User: The target is the Activator of Hsp90 ATPase homologue 1/2-like C-terminal domain-containing protein from Candidatus Methanofastidiosa, possibly just one domain of it: MNTLDHPPKKKRGEKLELKFRTLKQKVIIPADPDEVYEAFIDGKKHSEATGGKATSDPKVGGKFTAWDGYIFGKHVGLEKGNKIVQEWSTTEWPKGYPPSIFELRFKKIDGGTEIEMIHSKVPEEQAEDYDVGWKEHYWKPMKKYFKNKK

The starting design is a 69-residue minibinder: VFHLHPSESEEGEEEEASEEIRRLMALFRFFYRRLRRAMRRGDRAAAVRLYRILMRLYRQLMALLARQQ

Backbone model:
């Protein structure tokens, strides 16, 4: 009788099995693609645009932080003005989960830049918080930041 | 004490300050939920980092509120 077979590893402080979600968002920022790109890659500009302290070593393999170290990771793909790919985690990352993958693609459009965000391998229990967090704490303040610069 | 009607310039400044207060409150709630989650799972290092963020946000909020008095 195998009705007592239990999934292994019940005591790790995570769900019994790893569950992921992919977040996809598009937003228009009223600035040139290079300016929007630099707002993520340059630690000082990132800090100014969001209001949270950020640091960045702006090269592939370079480490970054955001929000006073709450967010951290490393750059794994950089194409100036076109694309950013990062391994992305937080200080509350559930045990046993790998870093998420955070990707931004920048497209020049009339009136500014369209950002396509794909944030994959997000732990399921945190996904809604980050989906809201990108909208409220990144896109919204960035739109305001760049409108005030015009 | 009489209350004078605010001008459009003063209304714009009060509205901007109120907007920033609401944003700081939303940020505070966001990180507070995370602090509670870290504490429930016993993640002391994450809790300490989150607490520092919350204290900075609190000080910023208090400073902004004091300027409005």

Where does it sit?

Advisor: Its helices lie across the target's Trp67, Asp68 and Tyr70, with acidic Glu92 and Asp129 nearby and His137 and Lys144 further along. All structures and binding changes here are computed, not measured. Each candidate is compared with its parent, the best design so far.

User: Is R23Q+F31K expected to raise or lower affinity?

Advisor: To lower it. In binder helix 1, Arg23 only grazes the target, while Phe31 rests against target Trp67 and Tyr70. The candidate has no reliable pose. A charge replacing that ring is a plausible cause, though the mutations are not separated.

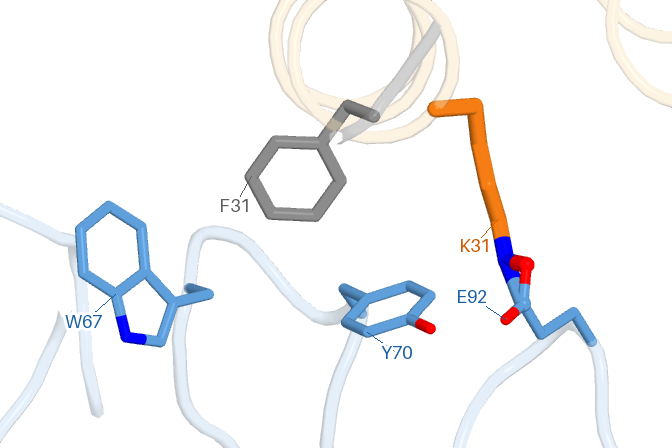
F31K near target Trp67, Tyr70 and Glu92, with the old side chain gray, the new one orange and target residues blue. Each close-up shows one of several predicted models, with close polar atoms joined by dashes; a bond that most other predictions lack is treated as absent in the text.

User: Would R23P+R56K make the binder better?

Advisor: Probably not; it looks unchanged. Pro23 has no lasting contact, and Lys56 in helix 2 preserves the salt bridge to target Asp68. The pose shifts, bringing binder Phe30 onto target His137 but costing binder Arg34 its hydrogen bond to target Tyr70. The parent stays.

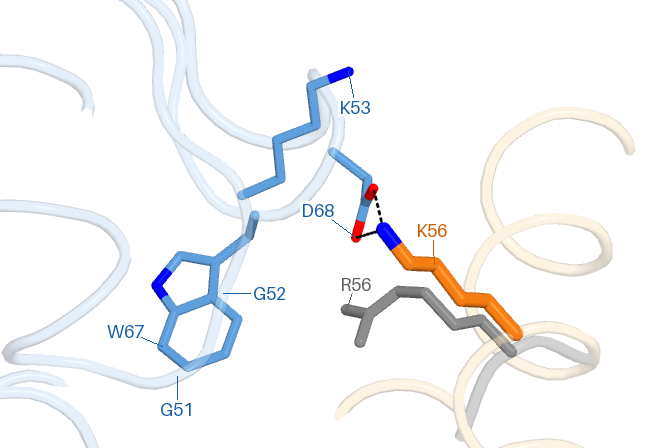
R56K near target Lys53, Trp67 and Asp68.

User: True or false: with E19N+I53L, the binder no longer binds as well as the parent.

Advisor: False; it is predicted to bind better. Asn19 gives up the salt bridge to target Lys144, but Leu53 in helix 2 reaches target Trp67 as well as Asp68. Leucine's shape may fit the indole better, although neither mutation is tried alone. Both carry forward.

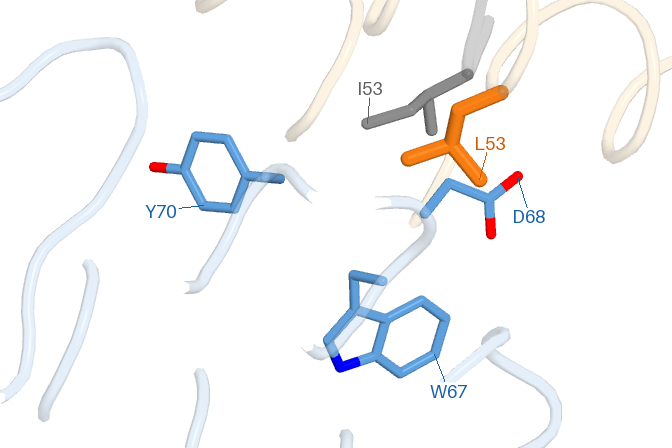
I53L near target Trp67, Asp68 and Tyr70.

User: After F30L, does the binder attach better?

Advisor: No, far less well in the prediction. Phe30 in helix 1 lies against target Tyr70 and Asp129, and with leucine no convincing pose emerges. Hydrophobicity alone seems insufficient here; the position probably needs a broad ring.

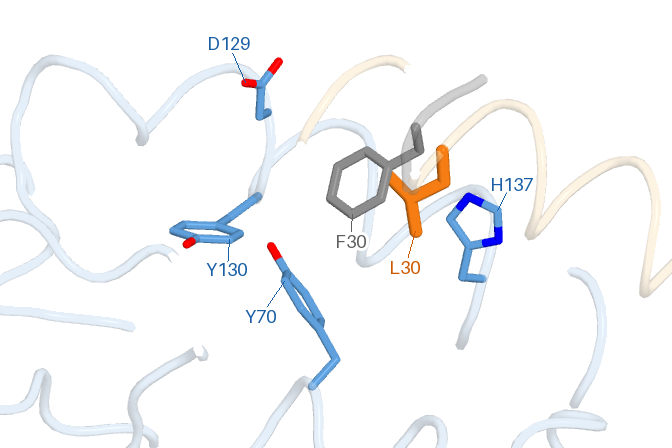
F30L near target Tyr70, Asp129, Tyr130 and His137.

User: Is the L27G candidate a weaker or stronger partner?

Advisor: Weaker, the modelling suggests. Leu27 in helix 1 contacts target Trp67 and His137, whereas glycine just brushes Trp67 and the pose moves. Glycine offers no side chain for packing and tends to loosen helices; either could matter.

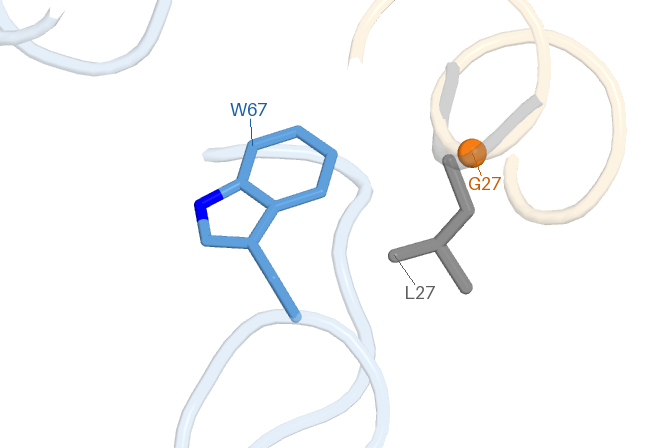
L27G near target Trp67, with the old binder superimposed on the new pose.

User: Does R23K+L53V tend to improve or spoil binding?

Advisor: It is predicted to spoil it, leaving no dependable pose. Arg23 only skims the target, so suspicion falls on position 53. Valine is shorter than leucine and less suited to a helix, and may fall short of target Trp67 and Asp68.

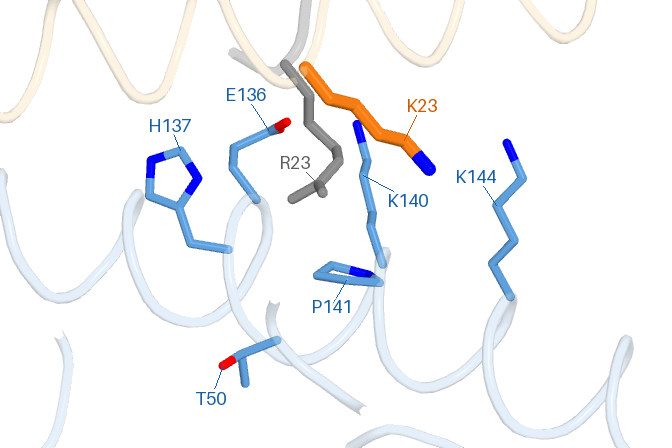
R23K near target Thr50, Glu136, His137 and Pro141.

User: Is L50E+R56Q expected to enhance or reduce affinity?

Advisor: To reduce it sharply, with no trustworthy pose. In helix 2, Leu50 lightly touches target Tyr70 and Arg56 pairs with target Asp68. The candidate both adds an acid near an acidic surface and removes a salt bridge's positive charge, so either may be responsible.

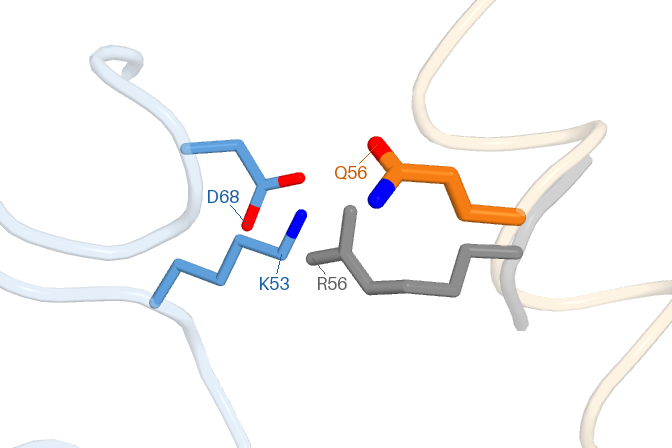
R56Q near target Lys53 and Asp68, with the candidate superimposed on the parent's pose.

User: Would L27A make the binder better?

Advisor: Probably, yes, by the prediction. Ala27 keeps target Trp67 and lets go of His137, which binder Phe30 picks up as it leaves target Tyr70. Binder Arg56 also settles against target Asp68. A methyl group may leave room for neighbors while supplying the packing and helix stability glycine lacks. L27A joins the parent.

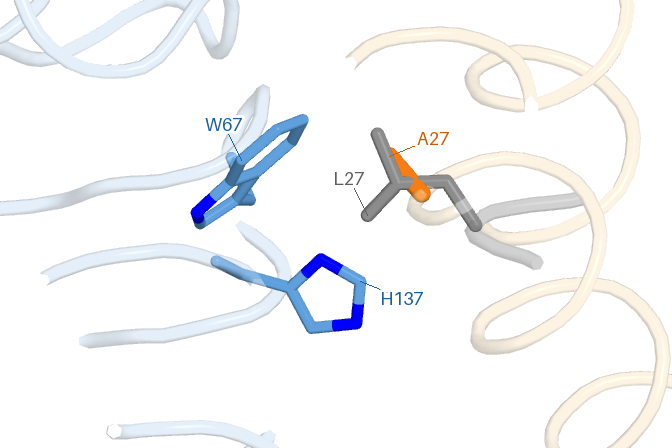
L27A near target Trp67 and His137.

User: True or false: L50D+L53Y binds less well than the parent.

Advisor: True, much less well as modelled. Leu50 covers target Tyr70 and Leu53 meets target Trp67 and Asp68; the candidate finds no credible pose. Aspartate is costly to bury and tyrosine may be too bulky, but the blame cannot be divided.

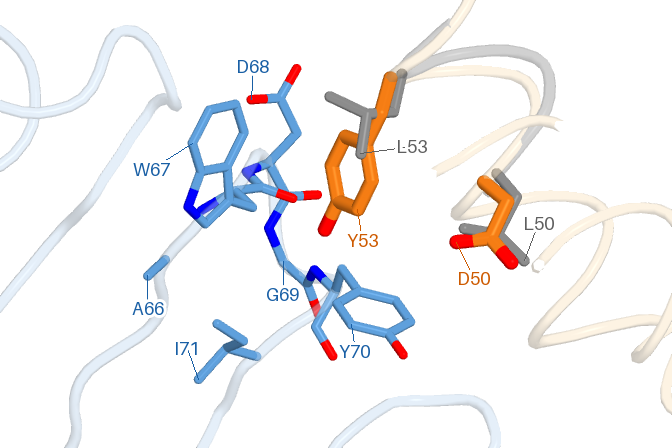
L53Y and L50D near target Trp67, Asp68 and Tyr70, with the candidate superimposed on the parent's pose.

User: Does D43E+L53K attach better than the parent?

Advisor: No, it is computed to attach far less well. Binder loop residue 43 loses a faint touch on target Thr91. Lys53 in the binder hydrogen-bonds to the backbone of target Asp68 but abandons leucine's packing. The pose shifts, and binder Ala27 also leaves target Trp67. A polar bond seems poor compensation for that nonpolar cover.

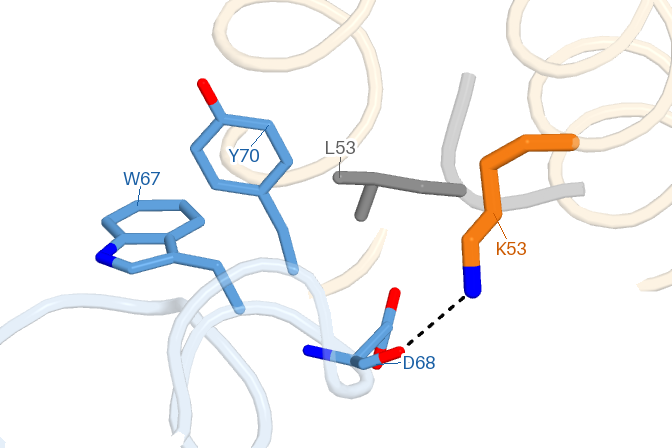
L53K near target Trp67, Asp68 and Tyr70.

User: Is E20M+R56A a weaker or stronger partner?

Advisor: Weaker, it appears from the model. Met20 in helix 1 reaches target Gly51, which glutamate does not, and binder Leu24, Leu57 and Gln60 gain contacts. But Ala56 forfeits the salt bridge to target Asp68 and a hydrogen bond to Gly51's backbone. Those losses probably outweigh the gains.

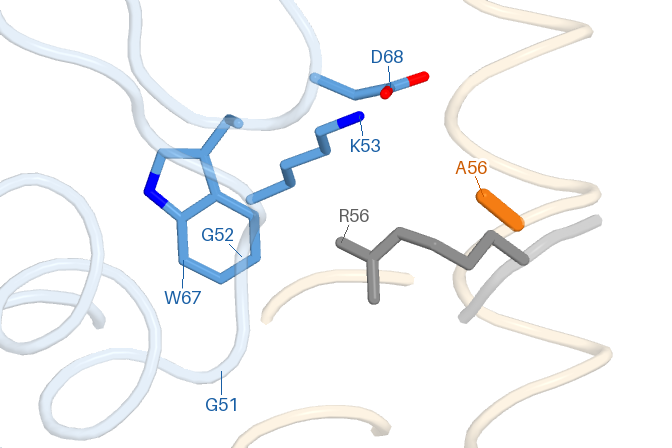
R56A near target Gly51, Lys53, Trp67 and Asp68.

User: Does L57D improve or spoil binding?

Advisor: It spoils predicted binding badly, and no reliable pose remains. Leu57 in helix 2 only grazes target Trp67, so lost contact hardly explains this. Aspartate may be poorly hydrated beside the indole, or may destabilize the binder itself.

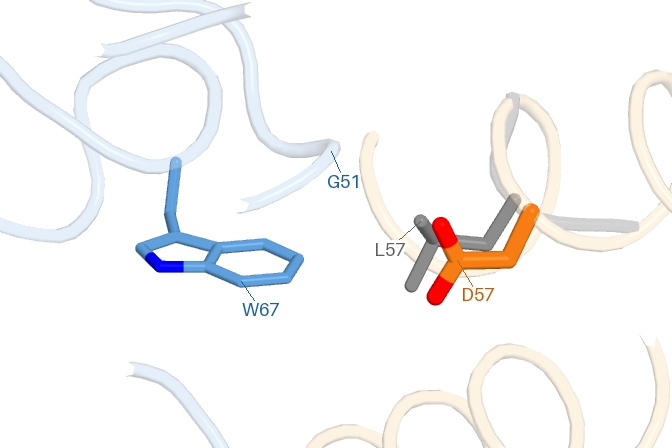
L57D near target Gly51 and Trp67.

User: Is E15R+F30W expected to raise or lower affinity?

Advisor: To raise it. Position 15 has no steady contact before or after. Trp30 keeps phenylalanine's contacts with target Asp129 and His137 and adds Tyr70, Tyr130 and Gly133, though binder Arg34 loses some packing. The larger ring is the likelier cause, but a charge effect from Arg15 is not excluded. Both are kept.

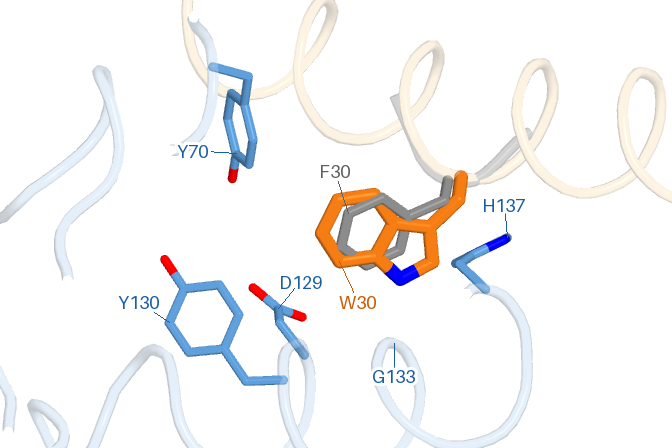
F30W near target Tyr70, Asp129, Tyr130, Gly133 and His137.

User: Would F31T+A46D make the binder better?

Advisor: Probably not; it looks far worse, with no convincing predicted pose. Threonine cannot replace Phe31's ring against target Trp67 and Tyr70. Ala46 in helix 2 just brushes target Thr91, and an acid there might also be repelled by neighboring Glu92.

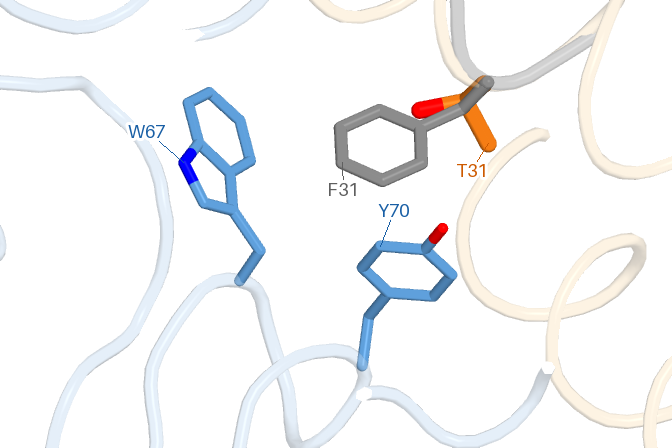
F31T near target Trp67 and Tyr70, with the candidate superimposed on the parent's pose.

User: True or false: R23K+R37Q binds less well than the parent.

Advisor: False; it is predicted to bind about as well. Lys23 retains arginine's packing on target Thr50 and Pro141 and its hydrogen bond to Glu48's backbone. Gln37 in helix 1 drops the salt bridges to target Glu92 and Asp129, but binder Arg33 now pairs with Asp129, perhaps compensating. The parent stands.

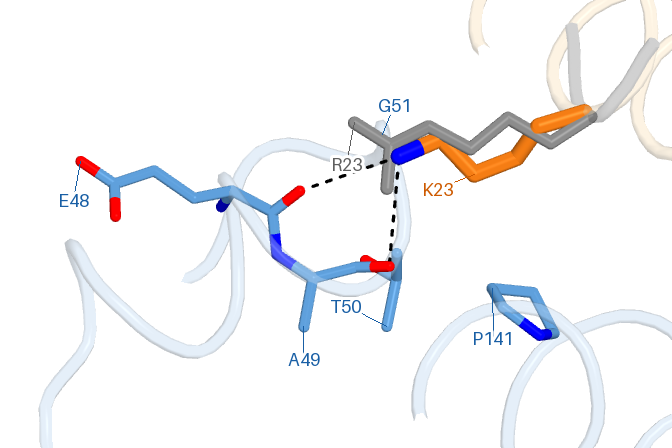
R23K near target Glu48, Ala49, Thr50 and Pro141.

User: After E20M+R23Y, does the binder attach better?

Advisor: Yes, the prediction has it attaching better. Tyr23 trades arginine's backbone hydrogen bonds for packing on target Lys140, Pro141 and Lys144, where proline and the lysines' carbon chains suit a ring. Met20 covers target Thr50 and Gly51, and binder Leu24, Leu57 and Gln60 gain contacts, as with E20M+R56A. This time Arg56 is there to pair with target Asp68. Both mutations carry forward, sharing the credit.

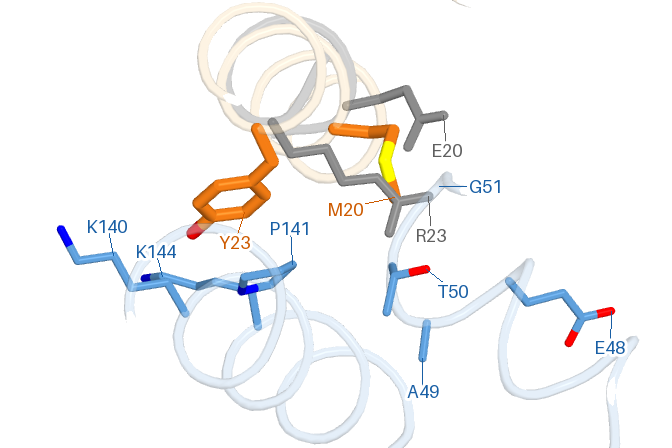
R23Y and E20M near target Thr50, Gly51, Lys140, Pro141 and Lys144.

User: Is A63E a weaker or stronger partner?

Advisor: Apparently neither, as computed. Position 63 in helix 2 has no lasting target contact with either side chain, which probably explains why the charge is tolerated. It is not adopted.

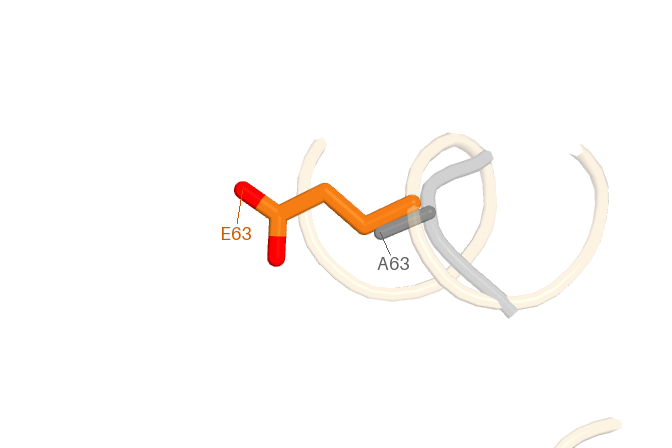
A63E, with no target residue close enough to draw.

User: Does E16I+L50F improve or spoil binding?

Advisor: It seems to do neither in the prediction. Ile16 firms up a light contact with target Asn148, and Phe50 adds target Glu92 to Tyr70. Meanwhile, binder Trp30, Arg49 and Leu57 lose target Tyr130, Thr91 and Trp67, respectively. Gains and losses may cancel, and the parent stays.

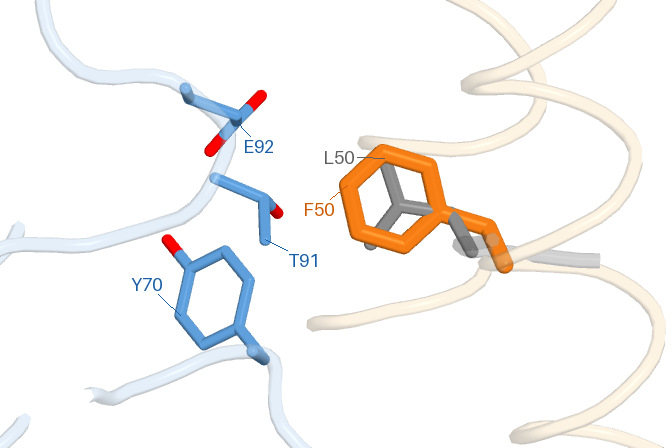
L50F near target Tyr70, Thr91 and Glu92.

User: Which design is best overall?

Advisor: The one carrying E15R+E19N+E20M+R23Y+L27A+F30W+I53L. It is predicted to bind far better than the start, with a confidently modelled interface.

Its sequence is: VFHLHPSESEEGEEREASNMIRYLMAAFRWFYRRLRRAMRRGDRAAAVRLYRLLMRLYRQLMALLARQQ

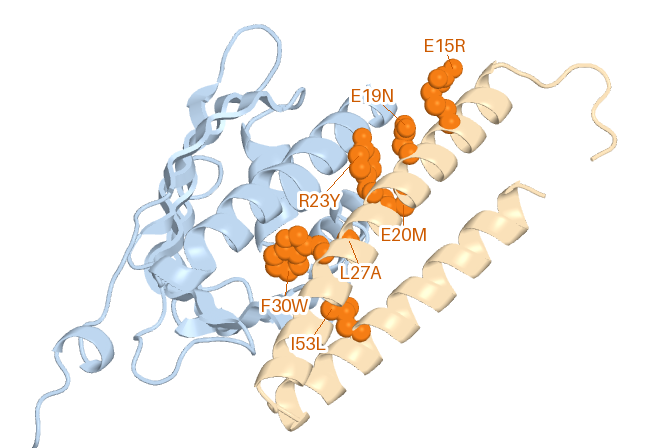
The final complex, with the target pale blue, the binder pale orange and side chains that differ from the start as orange spheres.

User: What does this target want from a binder?

Advisor: The predictions favor nonpolar cover over the target's Trp67 and Tyr70. On the binder, that means a large aromatic at 30, Phe31, a small alanine at 27, Leu53, Leu57, and leucine or phenylalanine at 50. Met20 and Tyr23 together extend the interface to the target's Thr50, Gly51 and the helix around Pro141.

They also favor positive charge facing the target's acids: arginine or lysine at binder position 56 for Asp68, and arginines such as 34 and 37 for Glu92 and Asp129, though 37 appears replaceable.

On single-mutation evidence, avoid glycine at binder position 27, leucine at 30 and aspartate at 57. Paired mutations argue, less directly, against polar residues at 31, acids at 50, valine, tyrosine or lysine at 53, and removing the charge at 56.